The target is a TonB-dependent receptor from Cytophagales, possibly just one domain of it.

Target sequence: MKKQFLFTLFFAFFFAAMSQIQAQSRTVSGTVKDYEGKALQGITVQIKGTTMGAGTNANGGFKMKAGIGVLLVFSKKGFITEEVAIGNKTQIDVTMYPDTRKGKRKRKKAMKKKK

Starting antibody Fv, numbered sequentially along each chain: VH: EVQLQQSGPELVQPGASVKISCKTSGYDFELYFTHWVKQSHGKSLEWIGGIFPVSDKISYKQSFKDKATLTVDKSSSTAYMELNSLTSEDSAVYYCATAGFDYWGQGTLVTVSA VL: DILLTQSPAILSVSPGERVSFSCRASQSVGKGLHWFQQRINGSPRLLIEYASSSASGIPSRFSGSGSGTDFTLTINSVESEDIADYYCQQFSKEPQTFGSGTKLEIK

This is the structural model for those sequences.
């Protein structure tokens, strides 16, 4: 028990140090476009579970600090909100769809093709 | 290099207004929130609000809605906070900070004296 | 508003000792918590972001852990330059709130 506990504490400390390296914030960037390839300005990109985020510029580009494995929430009025699990990626490109009948249909077709 | 340079200290009379500036450089100011934080002497930090230039979104803590007015000048990458109807309770150091709170201005001391 | 309770109010330790700062949230903030150092007459300095990630340029002796409501900042081996006030901040829900702080004194 005590030797196992000491090894568990050692592994926990080692895993905490490794987790700190993996969880270390780094720059994540990318572009946001509509389904016609038009750059989307003014999209809010937010880390899920936080109030931290950035906006997209005129070229649809965004840049922000984020940890490994977070979910990014892409939102703007008139568009279907998109959640993207980023894993260890640092470049994230997103297609967004208008919150309209046509946009929903296009999004549904796109999601099927990814499978 | 990211920098937030705040305007200098203010000594003002009760009832007056003050406008604090926060000039930013080294990053794309329009794409990020700028936060404002109050620190009274010997007390903790208190979030006042923030402004998001790309969408013109402004958020205030409820207690500051009638006290503070946040604005930006996108062409100069400068954020502003105006404090109105000043009382001794408004005497504090005021900070601006980047969206991630990883960069802070040097602080602006506001002293309200009778 | 989410209340952050920091304890103890004052930590007094000798150089080289390990020290831990506690921050407890009144409701879950996930990993939406920062730790700051503030030296006398200085601006807040971000130490730990997202509960456990070291900010840029922060010495490795600083580490953070926790999620949800219970968070810990640890200095593995305290140095004299670490004399400061330490604050936690949650950014999971508006308004962002700060803890009352813990003052670190070096014997």
């Amino acid at each position: 028990m005590k030797k196992q506990f000491l090894f568990t504490l050692f592994f926990a400390f080692f895993f905490a140090a490794m987790s700190q390296i993996q969880a270390q914030s780094r720059t994540v960037s990318g572009t946001v476009k509509d389904y016609e390839g038009k750059a989307l300005q003014g999209i809010t990109v937010q880390i899920k579970g936080t109030t931290m985020g950035a906006g997209t510029n005129a070229n649809g580009g965004f840049k922000m600090k984020a940890g490994i494995g977070v979910l990014l929430v892409f939102s703007k009025k008139g568009f279907i909100t998109e959640e993207v699990a980023i894993g260890n990626k640092t470049q994230i490109d997103v297609t967004m769809y208008p919150d309209t009948r046509k946009g929903k249909r296009k999004r549904k077709k796109a999601m099927k093709k990814k499978k | 290099e990211v920098q937030l340079q705040q305007s200098g200290p203010e000594l003002v009379q009760p009832g007056a207004s003050v406008k604090i500036s926060c000039k930013t450089s080294g990053y794309d100011f329009e794409l990020y929130f700028t936060h404002w934080v109050k620190q009274s002497h010997g007390k903790s930090l208190e979030w006042i609000g923030g402004i998001f230039p790309v969408s013109d979104k402004i958020s205030y803590k409820q207690s500051f809605k009638d006290k503070a007015t946040l604005t930006v000048d996108k062409s100069s990458s400068t954020a502003y906070m105006e404090l109105n109807s000043l009382t001794s309770e408004d005497s504090a150091v005021y900070y601006c900070a980047t969206a991630g709170f990883d960069y802070w201005g040097q602080g602006t001391l506001v002293t309200v004296s009778a | 508003d989410i209340l952050l309770t920091q304890s103890p109010a004052i930590l007094s330790v000798s150089p080289g000792e390990r020290v831990s700062f506690s921050c407890r949230a009144s409701q879950s903030v996930g990993k939406g918590l920062h730790w700051f150092q503030q030296r006398i007459n200085g601006s807040p300095r971000l130490l730990i972001e997202y509960a456990s990630s070291s900010a840029s340029g922060i010495p490795s002796r600083f580490s953070g852990s926790g999620s949800g409501t219970d968070f810990t900042l640890t200095i593995n081996s305290v140095e004299s330059e670490d004399i400061a006030d330490y604050y936690c901040q949650q950014f999971s829900k508006e308004p962002q709130t700060f803890g009352s702080g813990t003052k670190l004194e070096i014997k």

All structures and effects described here come from computational prediction, and none has been confirmed by experiment.

The first variant is heavy-chain F33->W, in CDR-H1, where the phenylalanine makes no steady contact with the target. The substitution pushes predicted binding upward and is kept. W33 grazes target T51 and G53, while heavy-chain F52 loses its packing on target G55. The larger ring probably reaches a surface that phenylalanine cannot.

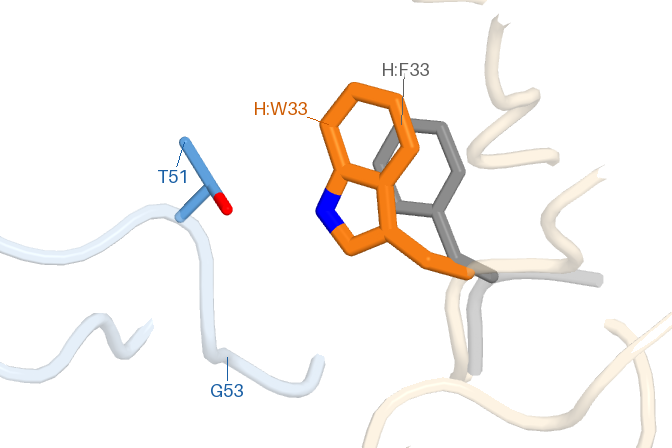
Heavy-chain F33->W beside target T51 and G53, with the old side chain gray, the new one orange and the target's residues blue, as in all the close-ups. In every panel, a dashed line is a polar contact in that particular model; some don't hold up in repeat predictions, and the text doesn't count them.

Next comes heavy-chain F52->W + light-chain S52->T + S53->T. F52, in CDR-H2, packs on target T44 and A54; in CDR-L2, S52 brushes target A23 and S53 rests on Q24. Modelled binding holds about steady, and the variant is set aside. W52 extends to target Q46 and G53, T53 moves to S25, and T52 has no steady contact. Light-chain hydrogen bonds to the backbone of target G49 and T51 disappear, perhaps offsetting the wider packing.

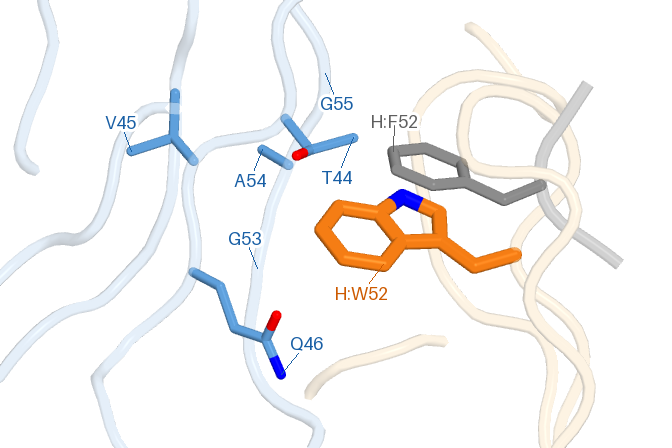
Heavy-chain F52->W with target T44, Q46, G53 and A54.

In heavy-chain S55->A + light-chain S53->T, the first serine lightly contacts target T44 from CDR-H2 and the second lies against Q24. The pair improves predicted affinity and joins W33 in the best design so far. A55 skims target G42 and T44, T53 hydrogen-bonds to the backbone of A23, and heavy-chain F52 and V54 gain packing on target G55. A closer fit of CDR-H2 may contribute, although neither substitution is tested alone.

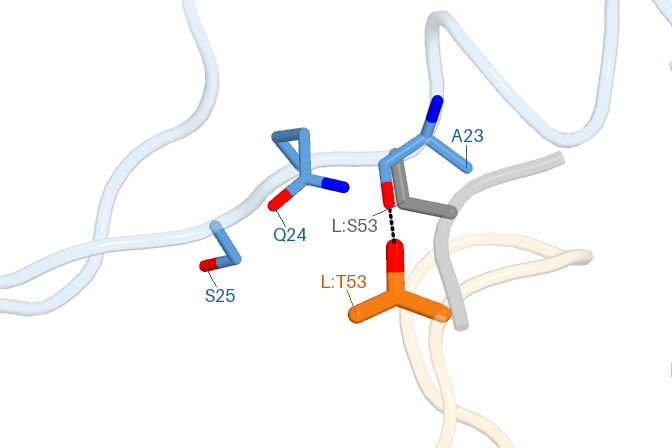
Light-chain S53->T with target A23, Q24 and S25.

Heavy-chain F52->W + F101->Y replaces a ring that packs on target T44, A54 and G55, and a CDR-H3 ring with no steady contact. This pushes predicted binding sharply downward, so the pair is not kept. W52 adds target G53, Y101 finds no partner, and heavy-chain V54 comes away from target Q41 and G55. These modest changes do not explain so large a loss.

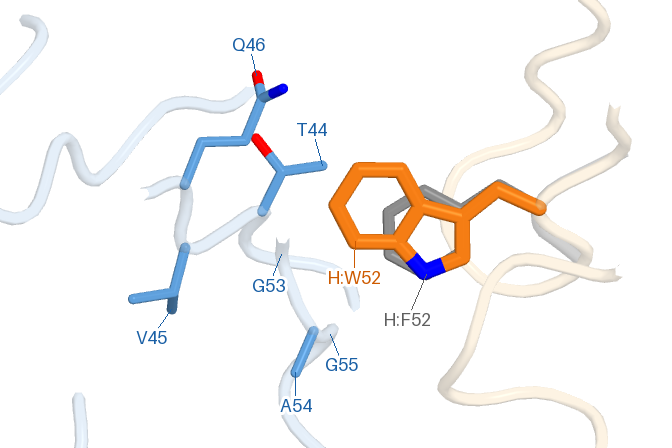
Heavy-chain F52->W with target T44, G53, A54 and G55.

Heavy-chain A55->D + K57->R alters two CDR-H2 residues at the edge of target T44, with A55 also near G42. Binding drops in the model, and the variant is discarded. R57 hydrogen-bonds to target Q46 and D55 only grazes T44, but the pose shifts and heavy-chain F52 and V54 each lose some packing. Aspartate may be costly here because it has no positive partner on the target.

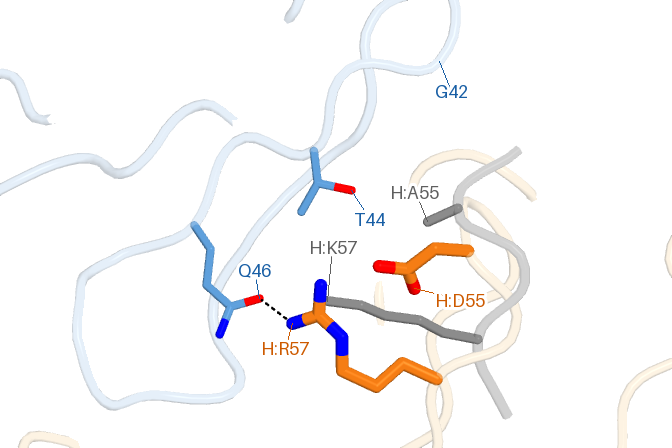
Heavy-chain A55->D + K57->R with target G42, T44 and Q46.

Heavy-chain D102->A + light-chain S92->G trims both third loops. In the best design so far, D102 has no steady contact, and S92 hydrogen-bonds to the backbone of target G49. Predicted affinity stays much as it is, and neither substitution is adopted. Neither new residue holds a contact, but in a shifted pose heavy-chain W33 bonds to target Q46 and L31 packs on G55 and T56. These gains may balance the lost G49 bond and reduced CDR-H2 packing.

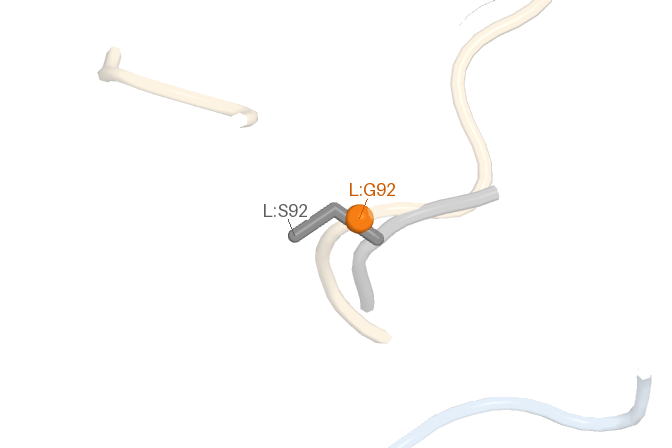
Light-chain S92->G, with the old binder laid onto the new pose and no target residue close enough to draw.

The next variant is heavy-chain F52->Y + G100->H + light-chain S92->D. F52 covers target T44, A54 and G55, G100 in CDR-H3 brushes M52, and S92 bonds to G49. Computed binding falls steeply, and the variant is dropped. Y52 hydrogen-bonds to the backbone of target A54 and G55, and H100 to that of K65, while D92 only skims G49 and T50. The pose shifts, and light-chain E49 loses its salt bridge to target K65. Histidine may crowd a space suited to glycine; new hydrogen bonds need not repay a disturbed fit.

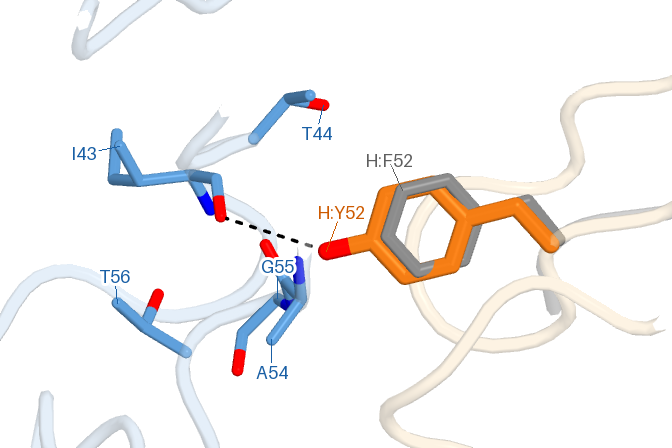
Heavy-chain F52->Y with target T44, A54 and G55.

Light-chain E94->V changes a CDR-L3 glutamate that lightly touches target T51. It weakens predicted affinity and is left behind. V94 packs on T51, while heavy-chain V54 loses target G55. The contacts offer no clear explanation, though a branched hydrophobic residue may suit this polar loop poorly.

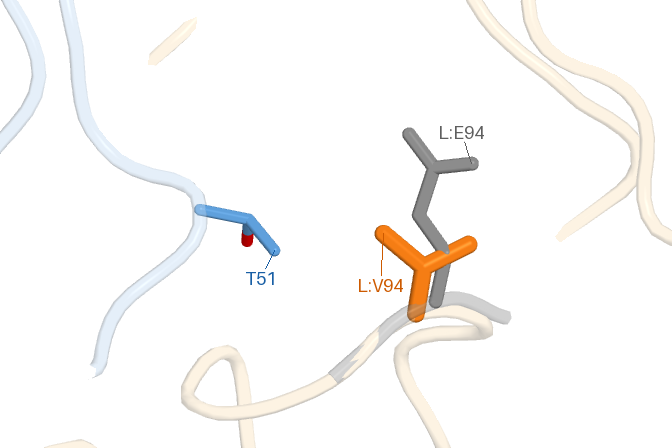
Light-chain E94->V beside target T51.

Heavy-chain F52->K + light-chain Y50->P removes two aromatic rings, one on target T44, A54 and G55, the other reaching from CDR-L2 to I47. The pair sends predicted binding far downward and is rejected. The model cannot place the antibody reliably, so no new contacts can be assigned. Lysine and proline probably cannot replace the broad packing of these rings.

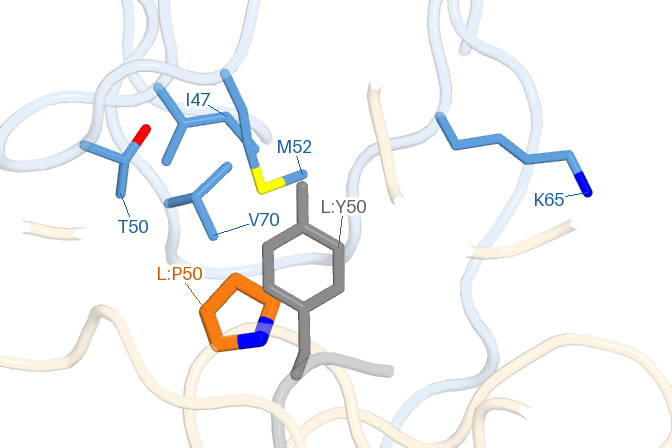
Light-chain Y50->P with target I47, T50, M52, K65 and V70.

In heavy-chain A99->I + light-chain S92->G + Q96->P, the CDR-H3 alanine grazes target M52 and G53, while the CDR-L3 residues hydrogen-bond to G49 and T51, respectively. Modelled binding rises, and all three substitutions are carried forward. I99 has no steady contact, and G92 and P96 merely brush target T50 and T51. The pose shifts, with heavy-chain W33 bonding to target Q46 and L31 packing on G55 and T56. Reshaped loops may seat the antibody better, but similar gains accompanied S92->G earlier without benefit, so the cause remains uncertain.

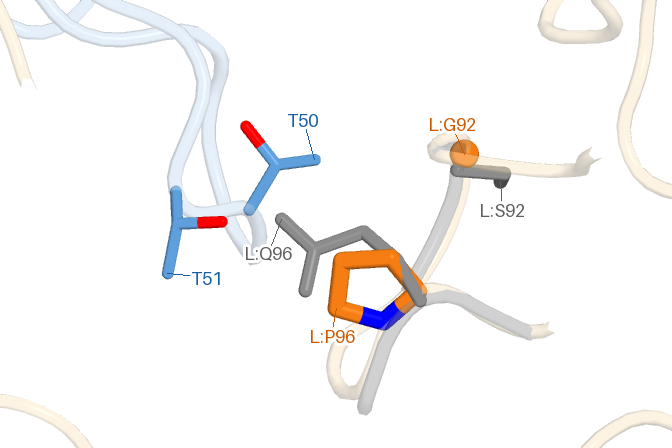
Light-chain S92->G + Q96->P with target T50 and T51, the old binder laid onto the new pose.

Heavy-chain S59->L + light-chain Y50->S + E94->G follows. S59 skims target T51; Y50 now packs on K65, A66 and G67 and bonds to the K65 backbone; E94 packs on T51 and shares a backbone hydrogen bond with G49. The combination weakens predicted affinity and is not retained. S50 loses steady contact, L59 and G94 make only glancing contacts, and heavy-chain W33 leaves target Q46 and G53. Losing the tyrosine's broad surface is a plausible cause, though not an isolated one.

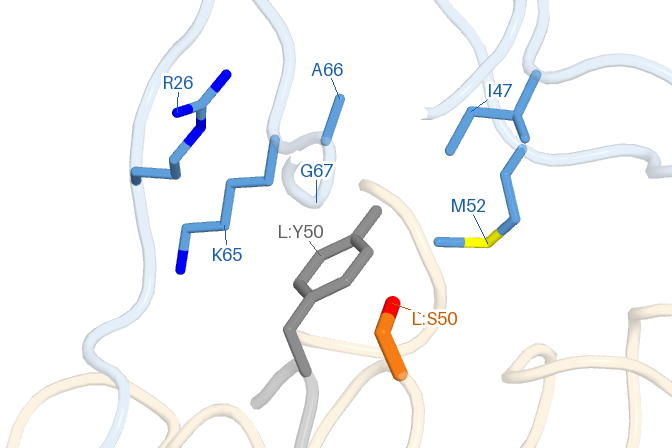
Light-chain Y50->S with target I47, K65, A66 and G67.

Heavy-chain L31->E + F52->K introduces two charges. L31, in CDR-H1, packs along target G55, T56 and N57 and shares a backbone hydrogen bond with G55; F52 covers T44, G53 and A54. Predicted binding drops far below that of the best design so far, which stands. The antibody adopts a different pose, where E31 forms a salt bridge with target K113 and K52 bonds to its backbone. Charged side chains probably fit poorly against the original, uncharged strands.

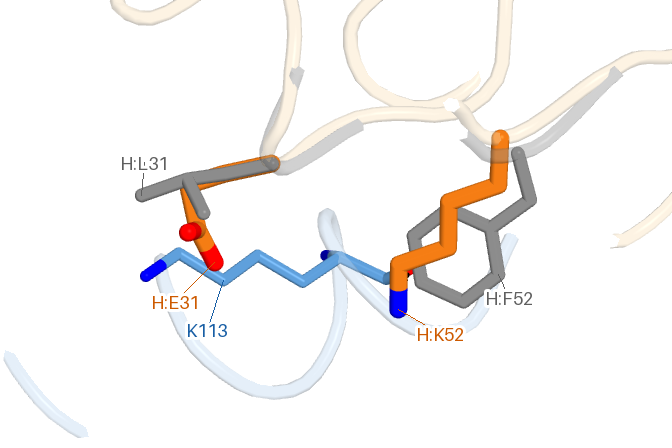
Heavy-chain L31->E + F52->K with target K113, the old binder laid onto the new pose.

In heavy-chain D102->H + light-chain G92->V + P96->G, the aspartate now forms a salt bridge with target K65, while G92 and P96 sit lightly against T50 and T51. Computed binding declines severely, and the variant is abandoned. H102 only packs on K65, V92 presses on G49 and T50, and G96 loses contact. Several heavy-chain contacts also vanish, including framework W47 on target T51. Exchanging flexibility between the two CDR-L3 positions may distort that loop.

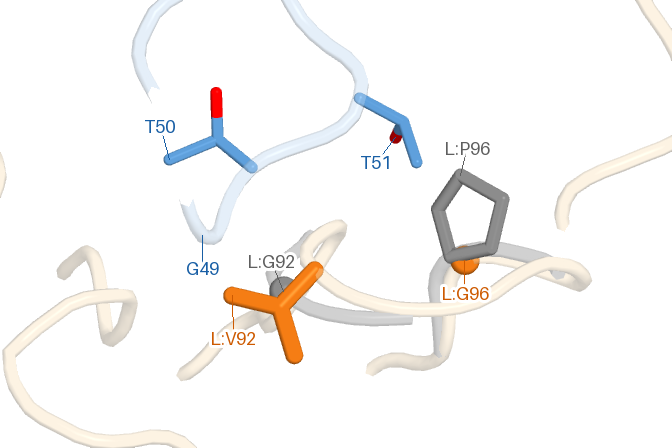
Light-chain G92->V + P96->G with target G49, T50 and T51, the old binder laid onto the new pose.

Heavy-chain F52->W + F101->Y returns on the current background, where F52 packs on target T44, G53 and A54, and F101 on M52. The pair improves predicted affinity and is kept. W52 spreads onto target V45 and Q46, Y101 stays on M52, and heavy-chain H35 gains a hydrogen bond to the T51 backbone, although W33 gives up Q46. The same pair fared badly before heavy-chain I99 and light-chain G92 and P96 arrived, so their shifted pose probably accommodates the larger rings.

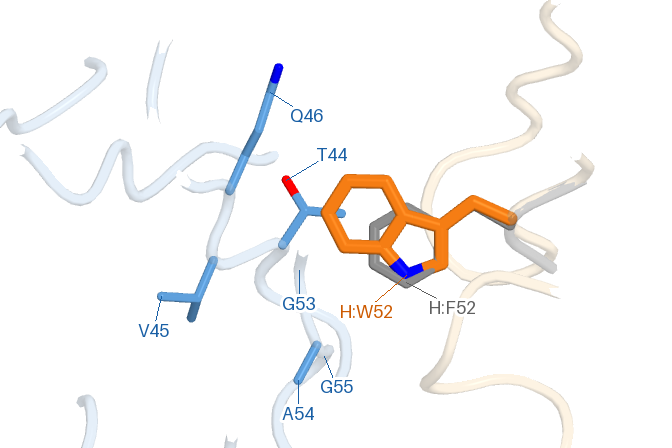
Heavy-chain F52->W with target T44, V45, Q46, G53 and A54.

Heavy-chain D102->F + light-chain S54->G removes a salt bridge to target K65 and a CDR-L2 serine that packs on A23. Predicted binding scarcely moves, and the pair is not adopted. F102 has no steady contact, and G54 skims target A23, Q24 and S25. Light-chain E49 gains a hydrogen bond to target S25 and E94 packs on T51, which may compensate, or the salt bridge may simply contribute little.

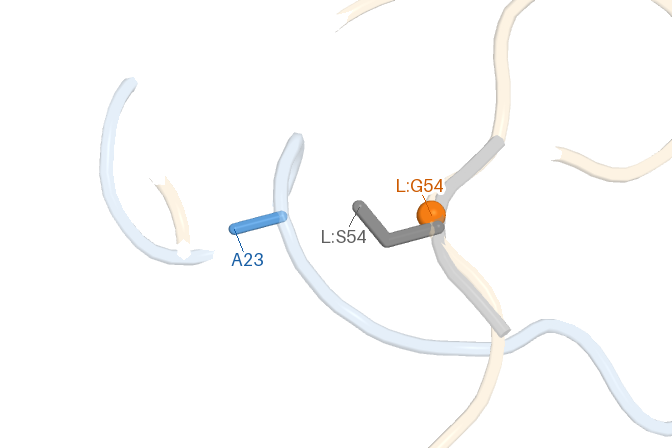
Light-chain S54->G beside target A23.

The best design overall carries heavy-chain F33->W + F52->W + S55->A + A99->I + F101->Y and light-chain S53->T + S92->G + Q96->P. It is predicted to bind far better than the start, with a confidently modelled interface.

Final sequence: VH: EVQLQQSGPELVQPGASVKISCKTSGYDFELYWTHWVKQSHGKSLEWIGGIWPVADKISYKQSFKDKATLTVDKSSSTAYMELNSLTSEDSAVYYCATIGYDYWGQGTLVTVSA VL: DILLTQSPAILSVSPGERVSFSCRASQSVGKGLHWFQQRINGSPRLLIEYASTSASGIPSRFSGSGSGTDFTLTINSVESEDIADYYCQQFGKEPPTFGSGTKLEIK

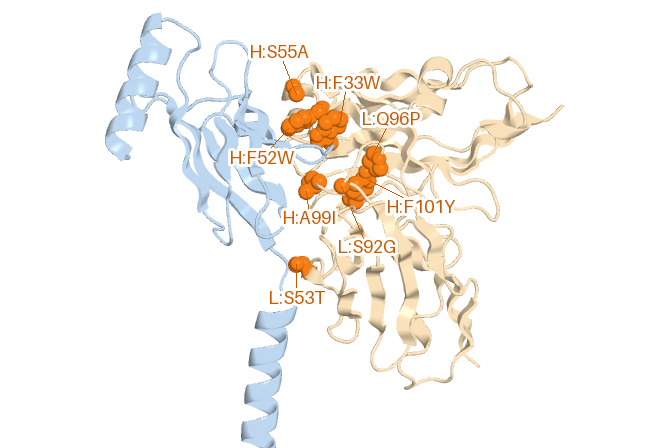
The whole final complex, with the target pale blue, the binder pale orange and the side chains that differ from the start as orange spheres.

The predictions favor large, uncharged side chains over the target's T44–Q46 strand and T51–N57 stretch, where glycine and alanine leave a flat surface. Heavy-chain W33 covers target T51 to G53, and L31 follows G55 to N57. Heavy-chain position 52 suits an aromatic ring, with tryptophan favored only alongside Y101 and the remodelled third loops. Heavy-chain H35 and W47 meet target T51, Y32 bonds to the K63 backbone, and heavy-chain Y101 and light-chain F91 share M52. Light-chain Y50 supplies another ring against target I47, A66 and G67.

Target K65 pairs with acidic light-chain E49 and heavy-chain D102, although D102 appears replaceable. Small residues are favored at heavy-chain 55 and 100 and light-chain 92, and proline at light-chain 96, though these preferences come from combined substitutions. The predictions argue against charge at heavy-chain 31, 52 and 55, removing the light-chain Y50 ring, and valine at light-chain 94. They favor a good overall fit above extra hydrogen bonds, and a substitution rejected in one pose can deserve another test once the pose changes.